# An antibody Fv against DsrE, change by change

The binder covers a mixed surface of its target. Greasy side chains from helices and strands lie in the middle, with a lysine-rich loop at one edge and an acidic loop at another. The target is DsrE, a bacterial sulfur reduction protein, and the sequence used here may be only one domain of it. The binder is an antibody Fv, with a heavy chain (HC) and a light chain (LC). Residues are numbered sequentially along each chain as shown, not by an antibody scheme.

Target, DsrE: MDKTLAFIITKDKHINYIVGLVSAAAKKNYDIKIFIMDRGVFLTENDKFISIIKKNNIGNVSVCEYSCNVNGVSSRTKEFNYASQFENAKMINKLKKHDRIVLF

Starting binder, HC then LC: VH: EVQLVQSGAEVKEPGSSVKVSCKASGGTFGTSFISWVRQAPGQGLEWMGVIIPRWNAANYAQKFQGRVTITADESTTTVYMELSSLRSDDTALYYCARQTLKLVSESFGVIIFDPWGQGTLVTVSS VL: AIRMTQSPSSLSASVGDRVTITCRASQSIYRYVNWYQQKPGKAPKVLIYGASSLQSGVPSRFSGSGSGTDFTLTISRLQPEDFATYYCQQLTLTDASFGGGTKVEIK

Modelled complex:
Amino acid sequence: MDKTLAFIITKDKHINYIVGLVSAAAKKNYDIKIFIMDRGVFLTENDKFISIIKKNNIGNVSVCEYSCNVNGVSSRTKEFNYASQFENAKMINKLKKHDRIVLF
Amino acid sequence: EVQLVQSGAEVKEPGSSVKVSCKASGGTFGTSFISWVRQAPGQGLEWMGVIIPRWNAANYAQKFQGRVTITADESTTTVYMELSSLRSDDTALYYCARQTLKLVSESFGVIIFDPWGQGTLVTVSS
Amino acid sequence: AIRMTQSPSSLSASVGDRVTITCRASQSIYRYVNWYQQKPGKAPKVLIYGASSLQSGVPSRFSGSGSGTDFTLTISRLQPEDFATYYCQQLTLTDASFGGGTKVEIK
């Protein structure tokens, strides 16, 4: 029975801790969804983070385009879905009652 | 249709804590983001933090990190804001507000605060 | 964090006047600006969302414009019920900031 673990990443601090938690969750066979916004968008330029996403075949990484623009993050990575804050809100609103969320 | 009703006014001593409630009725509660905003007498609006009620997942403004705790009880559709180590400049009107999605055009949408609670006055006396 | 600088902090105007309030963002925020009206003793209510879209039930004398860093709220013919304090706002799902407010008073 698949359970979703959602990560909402809002800060660019403690990147190694975030990478470790995502990696551990992948080993536990969670259905992982990652939402990146605010200063968290700097993770989309972090090689450790990109590597762990690729290594674990994490297909659900949604990045706030508004936050990228505000923080000057212009690079785009094909593994990530760059969406409006409206679209990201809709995706978060569809999470199920039994899903889990961790907010950074 | 959606309403937010807050607890009554409070008078507190410096150094104590206050816990304000915000009961929601109508609409979806668990996945609706609820923010807290305060307003000191004669001053502007100051955002304090936000919660996703179903998961008690909260984020706080840097200024309040360490002093504010926002929690929710889905069974009573109520959100709580607790502010600790009160001082006189925490005297303010405290509002809860629901975050609502608004579509501007086919490819562009925003978030607004609508509705707001009626406000709860917290007075910290010296 | 995004700082919103609102001006003027207050203004005096007569019924019928055209009133302009400005808000400047510390960084480019495209059109992610909302405007709120607050009357004494009442919670704020949204007037304009997404820089220029009028909320349902708000009179057409209210308009908003801007993109990037500079935003404007205009009241084309001020009415007695428009004497209030106005706030601009920027927000994401997990963060928000308000301008300092503009009090519109009767002259």

On the target, F86, A89 and I92 form the greasy middle, with I101 and L103 beside them. L95, K97 and D99 line the lysine-rich edge, and M37 and D38 the acidic one. Y66 and V70 lie under the light chain. In the starting design, HC F33, W55, L101 and L103 supply most of the heavy chain's greasy contacts, while LC residues 90 to 95 run from Y66 to D38.

All of this is computed: the structures are models, and each outcome is a model's estimate of how well the interface holds, not a measurement. Each step alters the working design, which is replaced only when a change is predicted to improve it.

## 1. HC F33R/LC L93D

HC F33, in CDR-H1, packs on target I92. LC L93, in CDR-L3, packs on M37 and A89. Both changes swap a greasy side chain for a charged one.

Once F33R/L93D is introduced, the predicted interaction between this binder and the target weakens greatly, and the working design stays as it is. The model no longer places either new residue with confidence. A likely reason is that charged groups are poorly suited to greasy neighbours such as I92 and M37, though the pair cannot be separated.

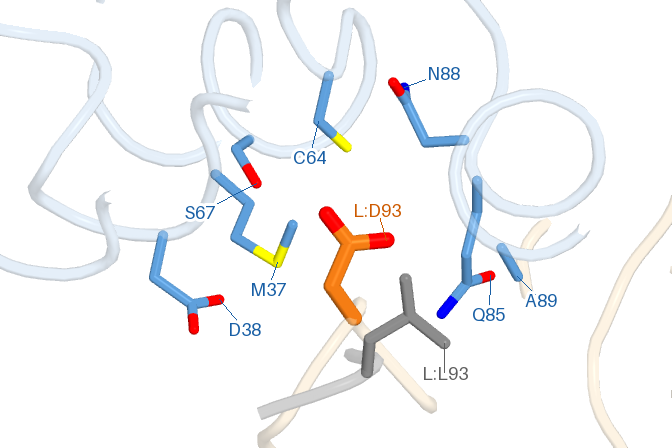
Close-up of LC L93D near target M37, D38 and A89, with the old side chain in gray, the new one in orange and the target's residues in blue. The close-ups each come from a single predicted structure, whose polar contacts are dashed; the text counts only contacts that most of the models share.

## 2. HC V110I/LC L91N/LC D95S

HC V110, in CDR-H3, only grazes F86. In CDR-L3, LC L91 makes a hydrogen bond to Q85 through its backbone, and LC D95 sits close to D38, an acid near an acid.

V110I/L91N/D95S vs. the working design: predicted stronger. All three changes are carried forward. N91 keeps the backbone hydrogen bond to Q85, S95 now hydrogen-bonds to D38, and LC L93 also reaches N88. I110 has no lasting contact with the target. Removing the repulsion between two negative charges probably helps, but the three changes arrive together and none can take the credit alone.

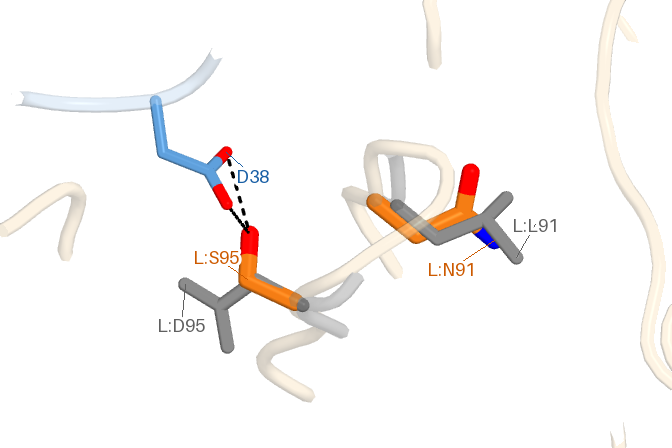
Close-up of LC L91N and D95S, with target D38.

## 3. HC F33I/LC Y32H

HC F33 still packs on I92. LC Y32, in CDR-L1, packs on Y66 and Q85.

Variant F33I/Y32H: predicted target affinity versus the working design is far lower. The working design is kept. I33 loses I92 and merely brushes N93, while H32 keeps Y66 but not Q85. LC L93 also lets go of N88. Isoleucine is smaller than phenylalanine and has no ring, which may be why the contact with I92 is lost; how much H32 contributes is unknown.

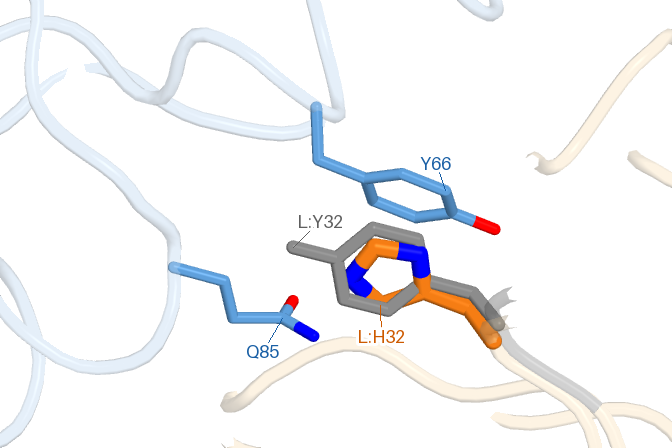
Close-up of LC Y32H, with target Y66 and Q85.

## 4. HC R54W/LC S28F

HC R54, in CDR-H2, packs on K97 at the lysine-rich edge. LC S28, in CDR-L1, has only marginal contact with V70.

According to the prediction, R54W/S28F makes the binder worse at holding the target, so neither change is kept. Yet the contacts grow: W54 packs on both K96 and K97, HC W55 hydrogen-bonds to the backbone of K97, HC E74 forms a salt bridge with K97, and LC Y30 hydrogen-bonds to N69. F28 does no more at V70 than serine did. The contacts do not explain the loss, a reminder that more of them need not mean a better predicted interface.

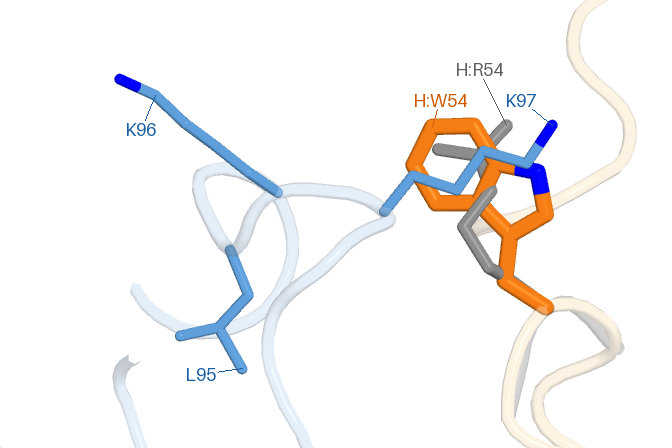
Close-up of HC R54W, with target L95, K96 and K97.

## 5. HC W55V/LC T92S

HC W55, in CDR-H2, packs on L95 and I101, and its side chain hydrogen-bonds to the backbone of D99. LC T92, in CDR-L3, hydrogen-bonds to D38 and packs on D38, Y66 and Q85.

Once W55V/T92S is introduced, the predicted interaction between this binder and the target weakens greatly. The working design stands. V55 keeps only I101, and S92 keeps its hydrogen bond to D38 but loses its packing. HC N59 also comes away from L103, and LC L93 from N88. Valine is much smaller than tryptophan and its side chain cannot hydrogen-bond, which probably accounts for part of the loss.

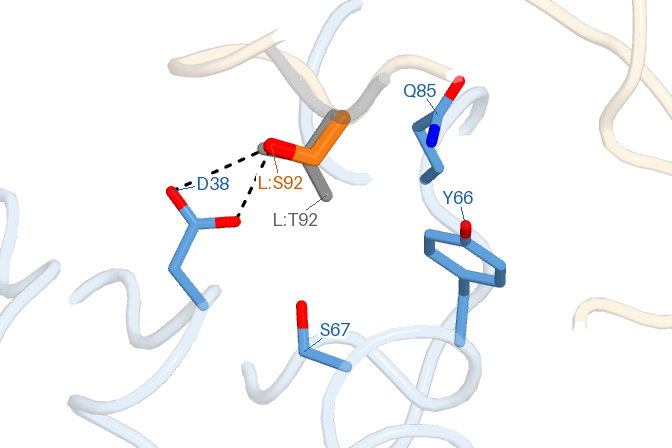
Close-up of LC T92S, with target D38, Y66 and Q85.

## 6. HC T31D/HC R54L

HC T31, in CDR-H1, lies at the margin of N93. HC R54 packs on K97, as before.

T31D/R54L vs. the working design: predicted much weaker. Neither change is carried forward. On paper little is lost: D31 still skims N93, L54 still packs on K97, and HC E74 gains a salt bridge with K97. These contacts do not account for so large a drop, and the two changes cannot be told apart.

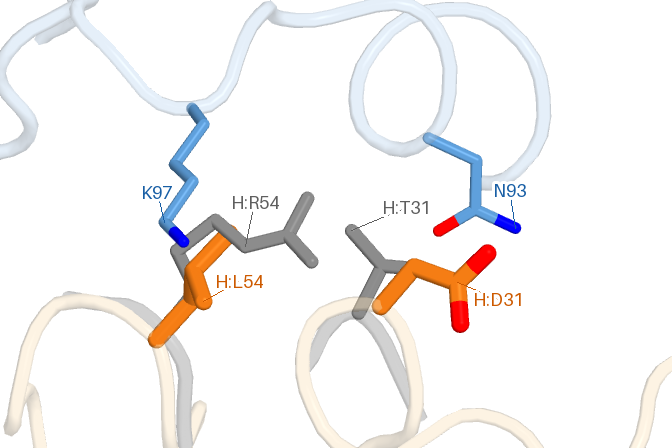
Close-up of HC R54L and T31D, with target N93 and K97.

## 7. HC I52L/LC L93F

HC I52, in CDR-H2, has slight contact with I8. LC L93 packs on M37, N88 and A89, and its backbone hydrogen-bonds to Q85.

Variant I52L/L93F: predicted target affinity versus the working design is far lower, so the working design remains. F93 keeps its three packing partners and adds I92, but its backbone bond to Q85 is gone. L52 shifts to slight contact with I92 and I101, and HC F33 loses I92. Phenylalanine is bulkier than leucine, and may take up room at I92 that F33 was using.

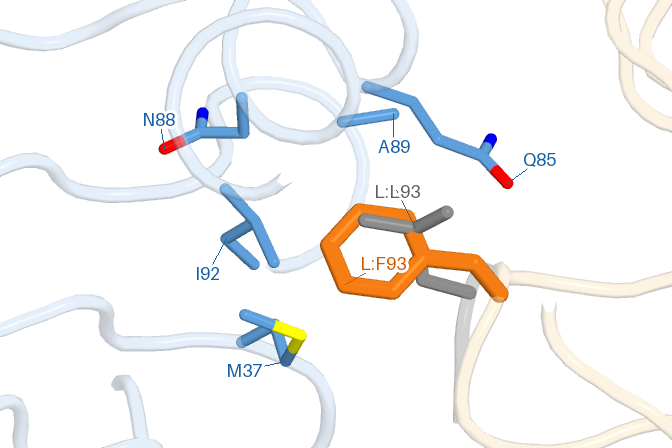
Close-up of LC L93F, with target M37, N88, A89 and I92.

## 8. HC W55Y/LC Y32I

HC W55 packs on L95 and I101 and hydrogen-bonds to the backbone of D99. LC Y32 packs on Y66 and Q85.

According to the prediction, W55Y/Y32I makes the binder better at holding the target, and both changes join the working design. Y55 hydrogen-bonds to the backbone of L95 and K96 and packs on D99 and I101. I32 keeps Y66 and gives up Q85, while HC A57 gains I101. Tyrosine combines a ring with a polar hydroxyl, which plausibly suits an edge where greasy side chains meet exposed backbone. The share owed to I32 is unknown.

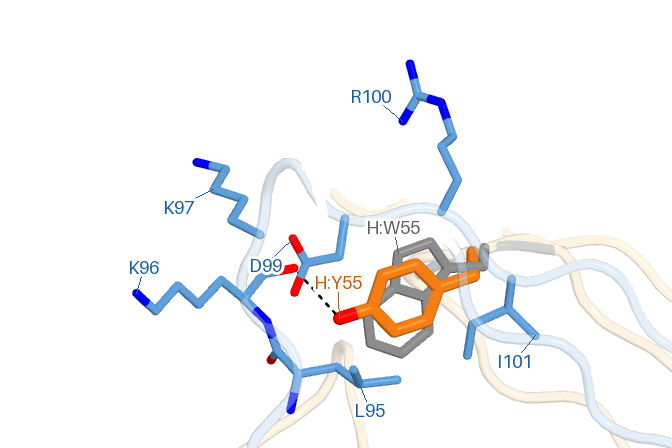
Close-up of HC W55Y, with target L95, K96, D99 and I101.

## 9. HC I52Y/HC L103K

HC I52 has slight contact with I8, I92 and I101. HC L103, in CDR-H3, packs on F86.

Once I52Y/L103K is introduced, the predicted interaction between this binder and the target weakens greatly, and the working design is unchanged. Y52 does well by itself, packing on I92 and I101 and hydrogen-bonding to the backbone of I92. K103, however, hardly meets F86. HC Y55 loses its bond to L95, HC A57 loses I101 and LC L93 loses M37, against one gain, LC Q27 on V70. A charged lysine is a poorer match than leucine for the greasy ring of F86, a likely part of the cause.

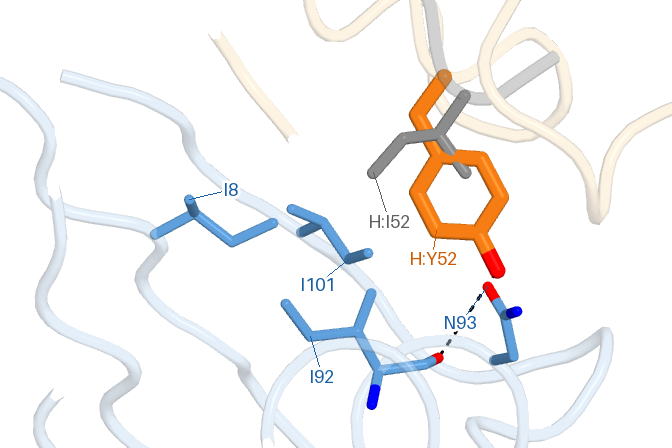
Close-up of HC I52Y, with target I8, I92, N93 and I101.

## 10. HC T31A/LC Y30S

HC T31 lies at the margin of N93. LC Y30, in CDR-L1, has no lasting contact with the target.

T31A/Y30S vs. the working design: predicted stronger. Both changes are carried forward. A31 now packs on N93, S30 remains without a steady partner, and LC L93 loses N88. The contacts explain the gain only in part, and the two changes are not separated.

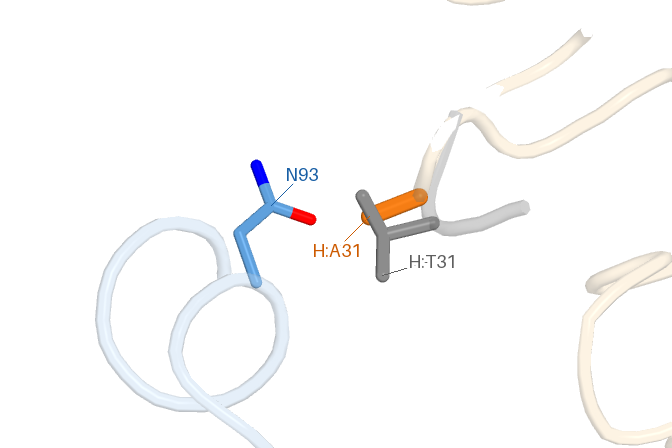
Close-up of HC T31A, with target N93.

## 11. LC L93F/LC T94E

Both residues are in CDR-L3. L93 packs on M37 and A89. T94 packs on T10 and M37 and hydrogen-bonds to D38.

Variant L93F/T94E: predicted target affinity versus the working design is far lower. The working design is retained. Neither F93 nor E94 is placed reliably. E94 brings a negative charge towards D38, which is also negative, so repulsion is a reasonable suspect.

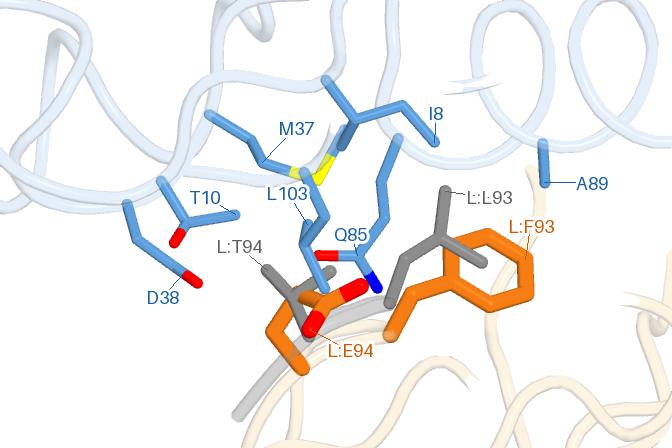
Close-up of LC L93F and T94E, with target T10, M37, D38 and A89.

## 12. HC I111N/LC T92H

HC I111, in CDR-H3, just touches Q85. LC T92 hydrogen-bonds to D38 and packs on D38 and Y66.

According to the prediction, I111N/T92H makes the binder far worse at holding the target, and the working design holds its place. The model is unsure where both N111 and H92 go. Histidine is larger than threonine and may not fit between D38 and Y66, though N111 could be equally to blame.

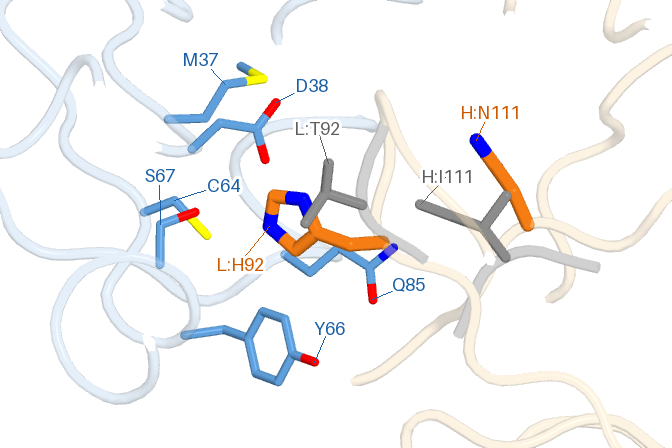
Close-up of LC T92H and HC I111N, with target D38, Y66 and Q85.

## 13. HC A58S/HC G109P/LC S28D

HC A58, in CDR-H2, has a slight contact with L103, HC G109, in CDR-H3, with F86, and LC S28 with V70.

Once A58S/G109P/S28D is introduced, the predicted interaction between this binder and the target weakens greatly, and none of the three is kept. P109 packs on F86, while S58 and D28 do no more than their predecessors. LC L93 regains N88, but HC A31 loses N93, LC Q27 loses its hydrogen bond to the backbone of V70, and LC N91 loses its backbone bond to Q85. Proline is far more rigid than glycine, so it may disturb the loop, but the trio is not separated.

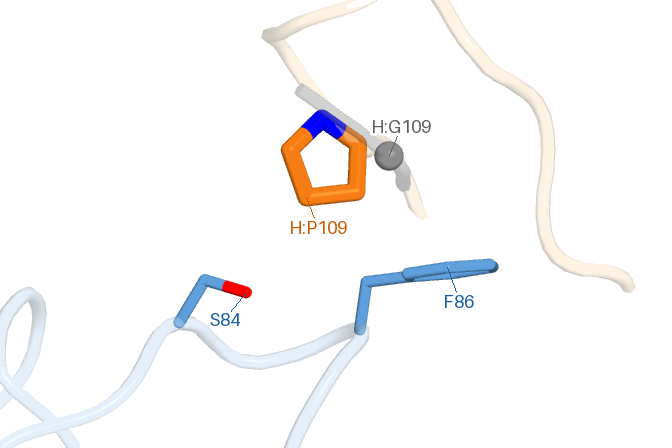
Close-up of HC G109P, with target S84 and F86.

## 14. HC N59S/HC L101P/LC T92R

HC N59, in CDR-H2, hydrogen-bonds to T10 and K11 and packs on T10 and L103. HC L101, in CDR-H3, packs on F86 and A89. LC T92 bonds to D38 and packs on D38 and Y66.

N59S/L101P/T92R vs. the working design: predicted much weaker. The working design carries on unaltered. None of the three new residues has a trustworthy position. R92 has the opposite charge to D38, yet that does not rescue the variant. Serine is shorter than asparagine and proline smaller than leucine, so lost reach may contribute.

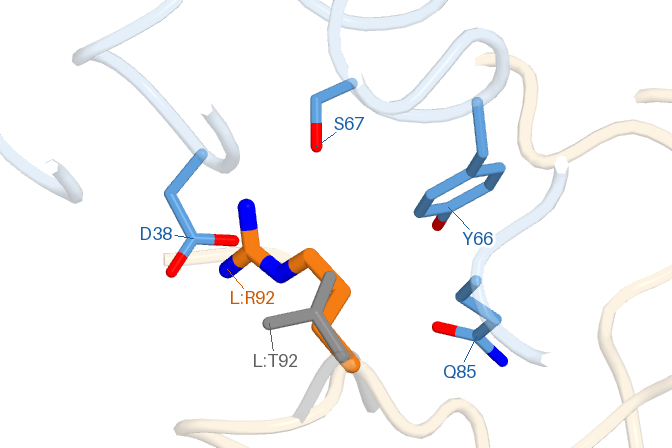
Close-up of LC T92R, with target D38, Y66 and Q85.

## 15. HC N59H/LC N91D

HC N59 bonds to T10 and K11 and packs on T10 and L103. LC N91 hydrogen-bonds to Q85 through its backbone.

Variant N59H/N91D: predicted target affinity versus the working design is far lower, and the working design is kept. H59 bonds to T10 but no longer to K11, though it packs on K11 and L103. D91 keeps the backbone bond to Q85, while LC S95 loses D38. D91 adds a negative charge to the loop that meets D38, which may contribute.

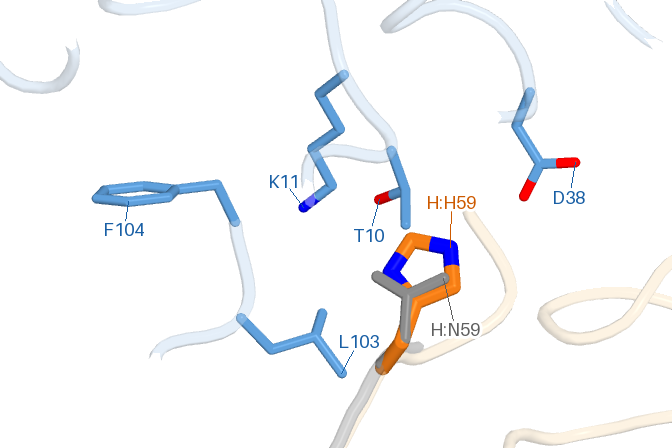
Close-up of HC N59H, with target T10, K11 and L103.

## The resulting design

The best design overall is the one reached at step 10. It differs from the start by HC T31A, W55Y and V110I and LC Y30S, Y32I, L91N and D95S, and is predicted to bind far better than the start.

Final binder, HC then LC: VH: EVQLVQSGAEVKEPGSSVKVSCKASGGTFGASFISWVRQAPGQGLEWMGVIIPRYNAANYAQKFQGRVTITADESTTTVYMELSSLRSDDTALYYCARQTLKLVSESFGIIIFDPWGQGTLVTVSS VL: AIRMTQSPSSLSASVGDRVTITCRASQSISRIVNWYQQKPGKAPKVLIYGASSLQSGVPSRFSGSGSGTDFTLTISRLQPEDFATYYCQQNTLTSASFGGGTKVEIK

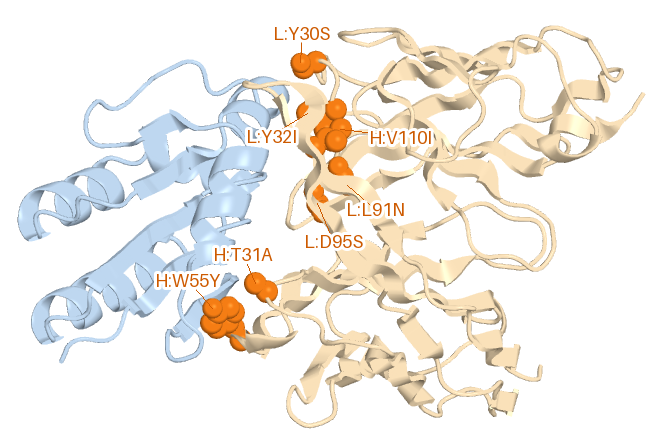
The whole final complex, with the target in pale blue, the binder in pale orange and the side chains that differ from the start as orange spheres.

## What this target wants from a binder

The predictions favor a greasy heavy-chain centre: F33 on I92, with L101 and L103 on F86. Arginine or isoleucine at 33, proline at 101 and lysine at 103 all appear in much weaker variants, though always alongside other changes. At the L95 to I101 edge, HC 55 seems to want a ring that can also hydrogen-bond; tyrosine is in a favored pair, valine in a disfavored one. R54 is best left alone, for reasons the contacts do not show.

Near D38, the predictions favor small, polar, uncharged side chains: T92, T94 and S95. Serine, histidine and arginine at 92 all come with large losses, so threonine looks hard to replace. Added acids are best avoided here. LC L93 should stay leucine, since aspartate and phenylalanine both feature in much weaker variants. HC N59 also seems worth keeping for T10 and K11. Against Y66, LC 32 tolerates isoleucine, so a ring is not essential there.

Because every step combines changes, these are leanings to test one at a time, and whether any of these designs really binds is unknown.